Tuning a nanobody against a Citrobacter HAD family hydrolase

Our target is a HAD family hydrolase from the Citrobacter freundii complex: MKTVVYDLDGTISKINTFKAWIIFSLLYSFVVLNIRDVIKIIELIVGRVLKKIDRVSFKENLLKMQNNNNWKRPGTYFANFIIPIFLRKDMMSHQNFDFRLLATAAPAIYVLPFFEKYGYFTDVICTDFDQYGVFCETLADIKAKAVLARLNNIEIDLFYTDHSDDIPLAKYSRKIILVHPTEDTINKFKLADINIPYELY

Our starting binder is a nanobody of 118 residues: QVQLQESGGGLVQAGGSLRLSCAASGSLSDFLTLGWYRQAPGKEREFVAAIVSNGNLNYADSVKGRFTISRDNAKNTVYLQMNSLKPEDTAVYYCAVTYKDQPNYRYWGQGTQVTVSS

Co-folded model of the target and the binder:
Amino acid sequence: MKTVVYDLDGTISKINTFKAWIIFSLLYSFVVLNIRDVIKIIELIVGRVLKKIDRVSFKENLLKMQNNNNWKRPGTYFANFIIPIFLRKDMMSHQNFDFRLLATAAPAIYVLPFFEKYGYFTDVICTDFDQYGVFCETLADIKAKAVLARLNNIEIDLFYTDHSDDIPLAKYSRKIILVHPTEDTINKFKLADINIPYELY
Amino acid sequence: QVQLQESGGGLVQAGGSLRLSCAASGSLSDFLTLGWYRQAPGKEREFVAAIVSNGNLNYADSVKGRFTISRDNAKNTVYLQMNSLKPEDTAVYYCAVTYKDQPNYRYWGQGTQVTVSS
Repeated sequence: MKTVVYDLDGTISKINTFKAWIIFSLLYSFVVLNIRDVIKIIELIVGRVLKKIDRVSFKENLLKMQNNNNWKRPGTYFANFIIPIFLRKDMMSHQNFDFRLLATAAPAIYVLPFFEKYGYFTDVICTDFDQYGVFCETLADIKAKAVLARLNNIEIDLFYTDHSDDIPLAKYSRKIILVHPTEDTINKFKLADINIPYELY
Repeated sequence: QVQLQESGGGLVQAGGSLRLSCAASGSLSDFLTLGWYRQAPGKEREFVAAIVSNGNLNYADSVKGRFTISRDNAKNTVYLQMNSLKPEDTAVYYCAVTYKDQPNYRYWGQGTQVTVSS
């Protein structure tokens, strides 16, 4: 079984879609005159900028307040009309692979509609709340564990990523494609002592 | 939590056909993916076919043109029509689903044995 795995942000997407989602969420709340949501989003942004809440808490709190029916259509709109502007569509070229997995820390609220729009992917793993309502960010070791469980520990033939957070998953890949990586990312891959070949995109 | 019950497995001669069924305890519209996997003795579980909620059908290269996945939403059932069976298709076949609202969890049936004699 031939397997390819993709990260979303900075990989298939040229941009960080979650940062774009924050901006979109604020604008949407303003357009629909939901003043409570506008205030809540601004409070989260200010708290993050002033370093009063950390990155994970910010993400969890935003997604928790959006965990209702009012945010389904905005999530679908963002997936259908905003994300496609930033796609590297030429990267979705492995139709002959049996398994084409989208594995991302980006949240389900727009990742699931995106997955549903693009029939290229055979499966998706993304950040969401678990069956007990606990926030689970699919990043680093958590992403690696989830992907390996989904693949029944089959080795990944090709892995597209842009960031060192994916080193834990990259260790189970036969070939890695680093997508426009920073020098810091390249250095961290070298320090991780990965004996797996990588190419630059 | 969904319950999945596979049926339709059995013994068949090479070149024969079988149709597997997977009855779900809930609505198929709640699922992001509906798929079939198989595990031969001494081998790892491998992908066979899937229906994605976007309507796409995906097949492993080893079964393209021979197997057809389909669904009946009224019966909450997923099917795998297996034609031109080969001894290499001998495995335990598993139905698996992923919920739209729990995309990181895959739920498995108990499996049904398919044996293809030469």

Let's look at the site. A target helix presents L112, F115 and E116 to the nanobody's CDR1 and CDR2. Nearby, a strand carrying D123 and V124 leads on to C126 and D128, and CDR3 lies along this stretch, also reaching R150 on another helix. The nanobody's framework meets the target around M1, D98 and I154.

Every structure and binding verdict here comes from computation, not experiment. Residues are numbered sequentially along each chain, not by an antibody scheme. All substitutions are in the binder, and each variant is compared with the template, our best design so far.

1. We begin in CDR3 with Q102R and N104F. Q102 rests against target Q131, while N104 hydrogen-bonds to the backbone of target C126 and, through its own backbone, to R150. Under this pair, the interface is predicted to become much weaker. The variant finds no reliable placement on the target. Phenylalanine cannot make an amide's hydrogen bonds, but the arginine could equally be responsible.

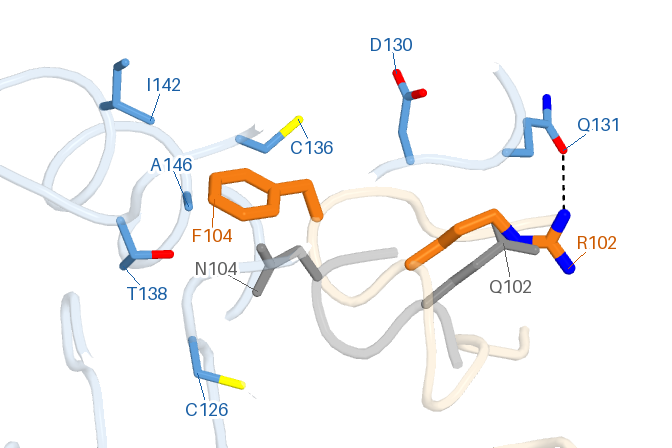
Q102R and N104F near target C126, Q131 and T138, with old side chains gray, new ones orange and target residues blue. Only one of the repeated predictions is pictured each time, with dashes for its possible hydrogen bonds; some don't hold up in repeat predictions, and the text doesn't count them.

2. Next come L32W and N104V. L32, in CDR1, nestles among target L112, F115, E116 and V124, and N104 holds the C126 backbone. Together these may render the binder far less potent than the template, by prediction. Its position on the target becomes uncertain. Tryptophan may be too bulky and valine lacks a polar group, though we cannot separate their effects.

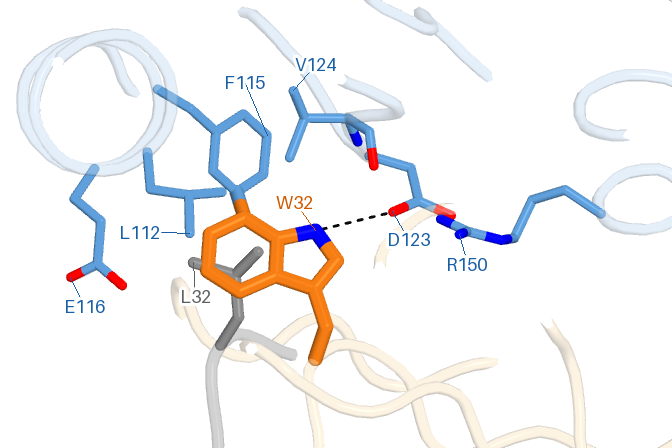
L32W beside target L112, F115, E116 and V124.

3. Now we take L32T alone, replacing the leucine that covers that largely hydrophobic patch. Versus the template, this variant is predicted to be much the weaker binder. No dependable binding arrangement emerges. Threonine is shorter and carries a hydroxyl, so it probably covers target L112, F115 and V124 poorly.

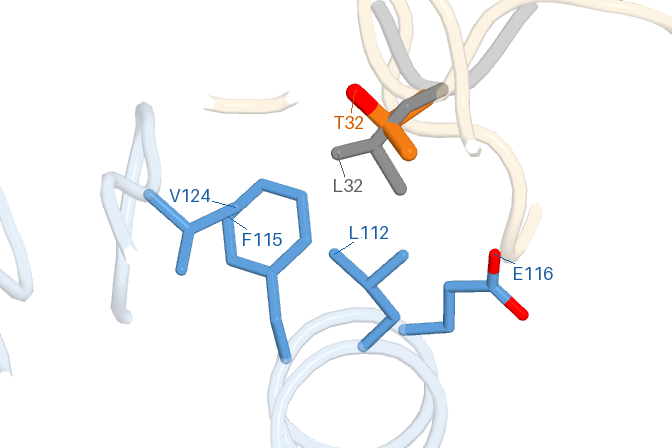
L32T with target L112, F115, E116 and V124.

4. N104D swaps the amide that bonds to the target's C126 backbone for a carboxylate. Taken on its own, it appears to disfavor binding in the model, and the placement is again uncertain. Aspartate has almost the same shape, but it cannot donate a hydrogen bond, and it may bring negative charge too near target D128.

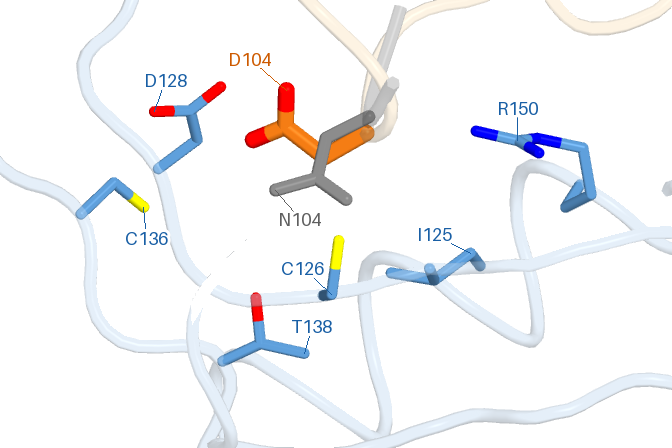
N104D near target I125, C126, D128 and R150.

5. Here we combine L32Y with R106D. L32 sits on the hydrophobic patch, and R106, in CDR3, forms a salt bridge with target D123 while lying against R150. Under these substitutions, the computed interface becomes far weaker, with no trustworthy docking. An aspartate could repel D123, and a tyrosine could crowd the patch. Either might be enough.

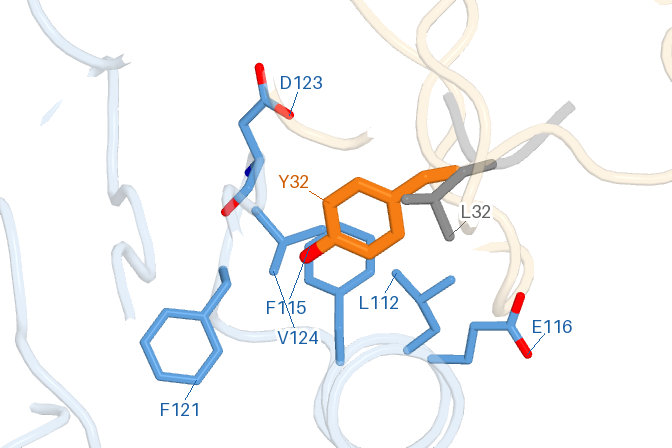
L32Y near target L112, F115 and V124, with the variant laid onto the earlier design's pose.

6. L32R puts a positive charge where leucine touches target L112, F115, V124 and the acidic E116. We predict that this may render the binder far less potent. The model cannot settle on a complex. Any attraction to E116 is presumably outweighed by the cost of placing a charge against nonpolar side chains.

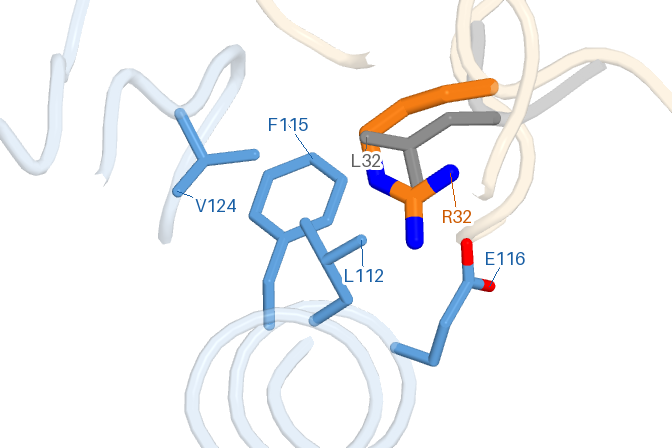
L32R among target L112, F115, E116 and V124.

7. L32I moves the branch point of the leucine on that same patch. Versus the template, this variant is probably the stronger binder, as computed, and it becomes our new template. I32 keeps target L112, F115 and V124 but lets go of E116. Elsewhere, binder K100 gains a salt bridge to E116 and T33 meets D123, while N56 and P103 ease away from G119 and L112, respectively. The patch seems to suit a medium aliphatic side chain, and the gain may come from these surrounding adjustments.

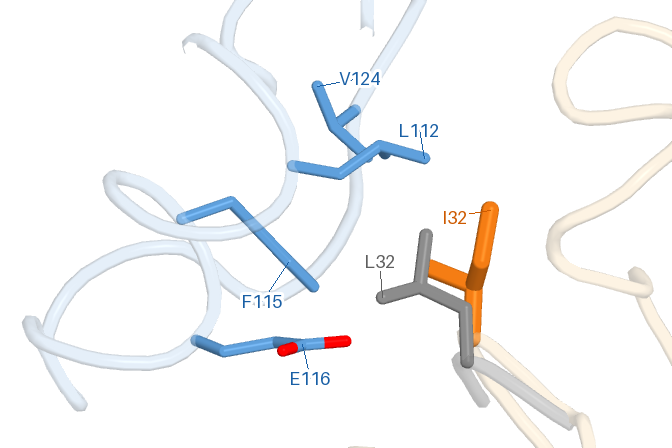
L32I against target L112, F115, E116 and V124.

8. Back in CDR3, we try P103E with N104Q. P103 lies against target C126 and D128, with its backbone bonded to R150, and N104 bonds to the C126 backbone. Taken together, these appear to disfavor binding heavily in the model, which cannot place the nanobody with confidence. Glutamate may repel D128 and loosen the loop, or glutamine may overshoot its partner.

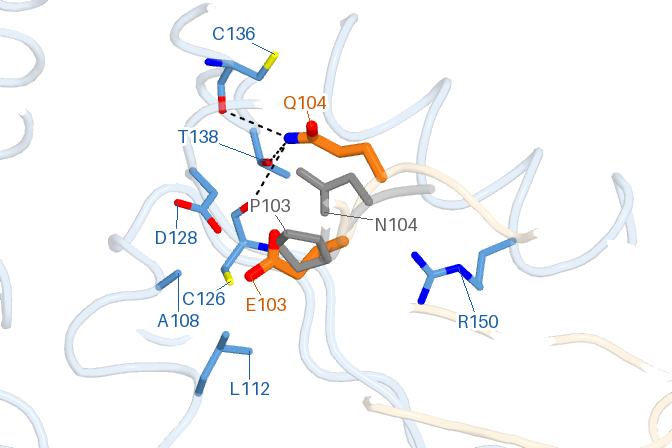
P103E and N104Q near target L112, C126, D128 and R150.

9. T33I changes a CDR1 threonine that currently touches target D123. Under T33I, the interface is expected to become stronger, and we carry it forward. I33 keeps D123 and adds F115. Binder I32 regains E116, P103 regains L112, and framework E44 hydrogen-bonds to target N152. Isoleucine retains threonine's branching but trades the hydroxyl for more hydrocarbon, which plausibly suits the F115 ring.

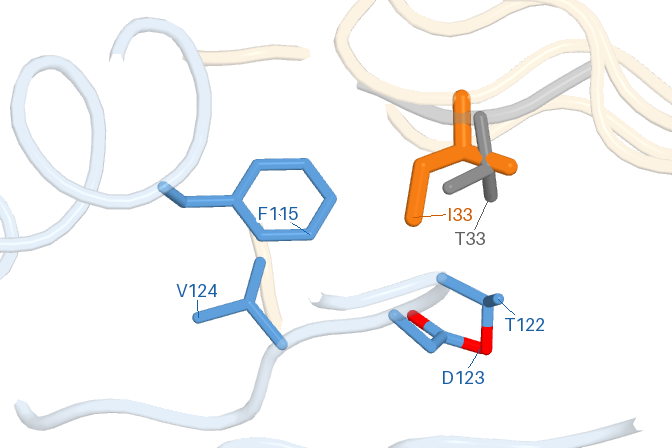
T33I beside target F115, T122, D123 and V124.

10. In CDR2, N58F replaces an asparagine resting on target T122. This may render the binder more potent, the prediction says, so it joins the template. F58 spans both G119 and T122. In the framework, E46 now meets target M1 and F47 meets D98 and F99, although E44 loses its bond to N152. Glycine leaves the target's backbone exposed, and a flat ring probably lies well on it.

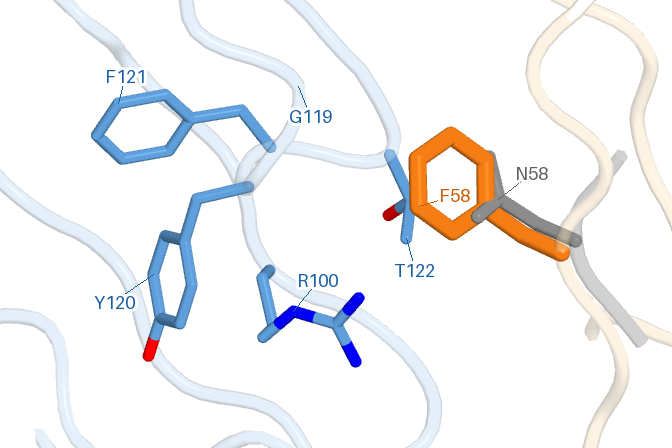
N58F by the target loop of G119, Y120, F121 and T122.

11. P103Y replaces the proline that touches target L112, C126 and D128 and bonds through its backbone to R150. Versus the template, this variant is modelled as much the weaker binder. Yet Y103 keeps those contacts, adds A108, I125 and T127, and hydrogen-bonds to the target backbone from C126 to D128. The contacts don't explain the loss. Perhaps proline's rigidity matters more than extra reach.

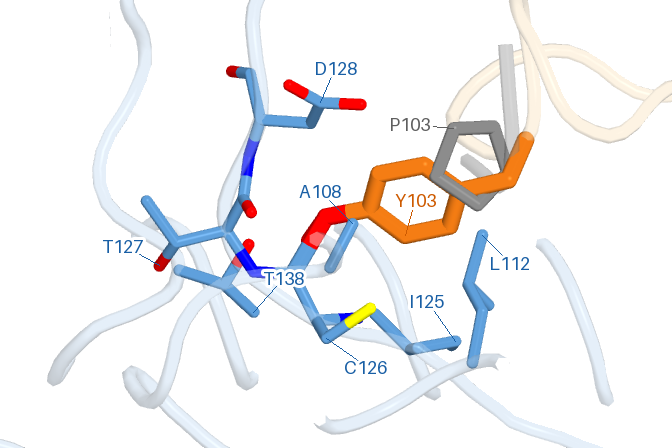
P103Y with target A108, L112 and I125 through D128.

12. N104S shortens the side chain that bonds to the target's C126 backbone. Taken on its own, it appears to disfavor predicted binding strongly. S104 still makes that bond, but farther off, framework E46 loses target M1, and F47 and A60 lose D98. So the bond alone is not enough. Asparagine's particular length and neutral amide may set how the whole nanobody sits.

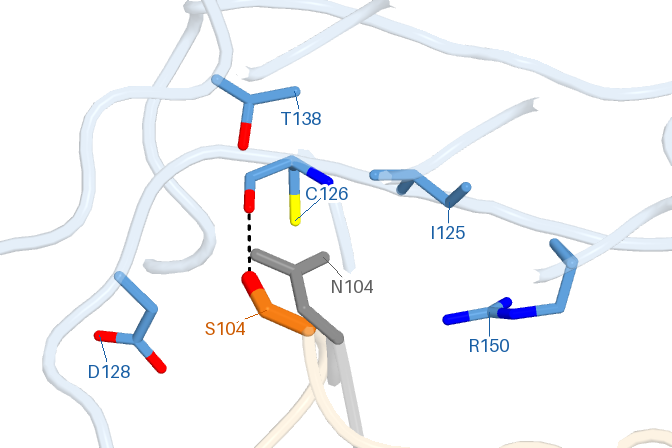
N104S near target I125, C126, D128 and T138.

13. Now we pair N56Q and Y59L in CDR2. N56 only grazes target G119, and Y59 only grazes D98. Under this pair, the modelled interface becomes neither appreciably stronger nor weaker, and we keep the template. Q56 leans on G119 and bonds to its backbone, F58 picks up target F121, and L59 has no lasting contact. These peripheral changes may matter little, or may cancel.

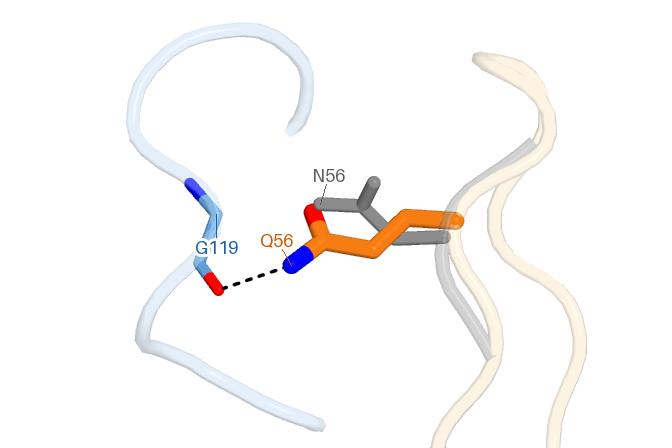
N56Q next to target G119.

14. R106Y replaces the arginine that pairs with target D123 while sitting near the like charge of R150. This may render the binder less potent, according to the prediction. Y106 hydrogen-bonds to D123 and contacts both residues, and binder N104 gains I125. The salt bridge is apparently worth more than a neutral hydrogen bond plus relief from the repulsion.

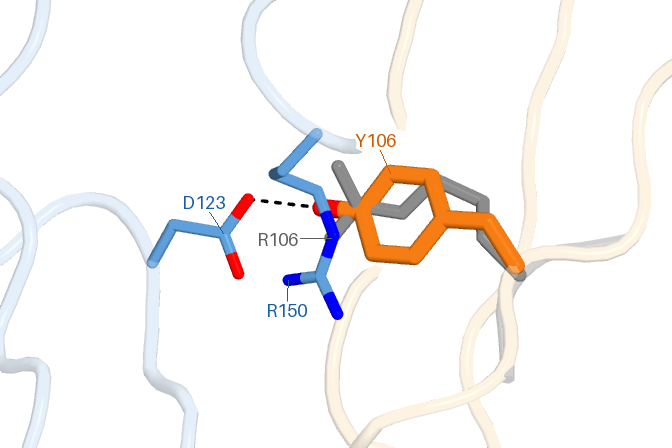
R106Y with target D123 and R150.

15. K100N removes the CDR3 lysine that forms a salt bridge with target E116. Versus the template, this variant is predicted to be about as good a binder, so it is not adopted. N100 just brushes target L112 and D128, while binder N104 gains a hydrogen bond to T138. This salt bridge seems dispensable, perhaps because CDR2 also engages E116.

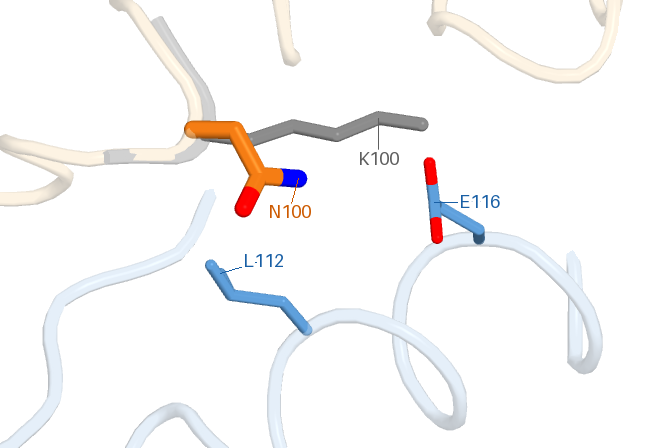
K100N near target L112 and E116.

16. We combine I32L, restoring the original leucine, with D101S in CDR3. I32 now touches target F115 and E116, and D101 merely skims D128 and F129. Taken together, these appear to favor binding in the model, and both enter the template. Each new residue keeps its predecessor's contacts, and binder N104 gains I125. Removing a negative charge near D128 might help, or leucine might fit better now that its neighbor is I33, but we cannot credit either alone.

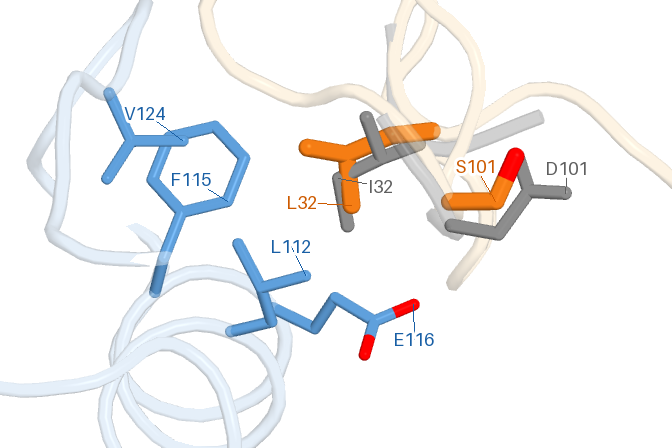
I32L and D101S, with target L112, F115, E116 and V124.

17. F58S takes away the ring lying on target G119 and T122. Under F58S, the interface is predicted to become much weaker. S58 makes only faint contact with target R100 and T122. Binder N56 gains G119 and Y105 gains D130, but framework E46 and F47 lose M1 and D98. This roughly mirrors N58F, suggesting that the ring both covers the loop and helps seat the framework.

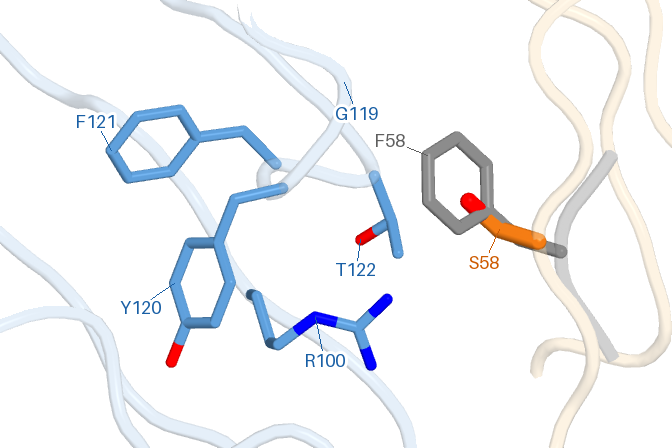
F58S near target R100, G119 and T122.

Our best design, then, is variant 16, which differs from the start by T33I, N58F and D101S. Its interface is modelled with confidence, and it is predicted to bind far better than the starting nanobody.

Here is its sequence: QVQLQESGGGLVQAGGSLRLSCAASGSLSDFLILGWYRQAPGKEREFVAAIVSNGNLFYADSVKGRFTISRDNAKNTVYLQMNSLKPEDTAVYYCAVTYKSQPNYRYWGQGTQVTVSS

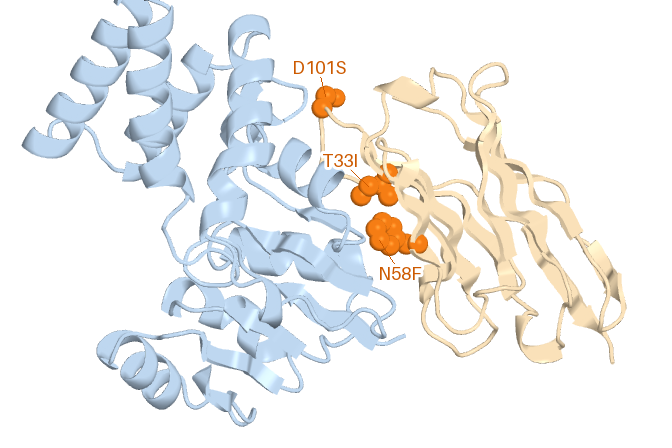
The whole final complex, with the target pale blue, the binder pale orange and side chains that differ from the start as orange spheres.

So what does this target want? Around its F115, the predictions favor medium aliphatic side chains: leucine or isoleucine at binder position 32, and isoleucine at 33. Over its G119 and T122, they favor phenylalanine at 58. In CDR3, they favor P103 and N104 along the target's C126, and arginine at 106 to pair with D123. Binder S53 and N54 hydrogen-bond to target E116, though neither was varied. Positions 56, 59 and 100 look more forgiving, and serine at 101 is supported only alongside leucine at 32.

The predictions argue against threonine or arginine at 32, and probably large rings there, which were tried only in pairs. They also argue against a small polar residue at 58, trading the salt bridge at 106 for a neutral bond, and replacing P103 or N104, even when the replacement keeps a hydrogen bond or touches more of the target.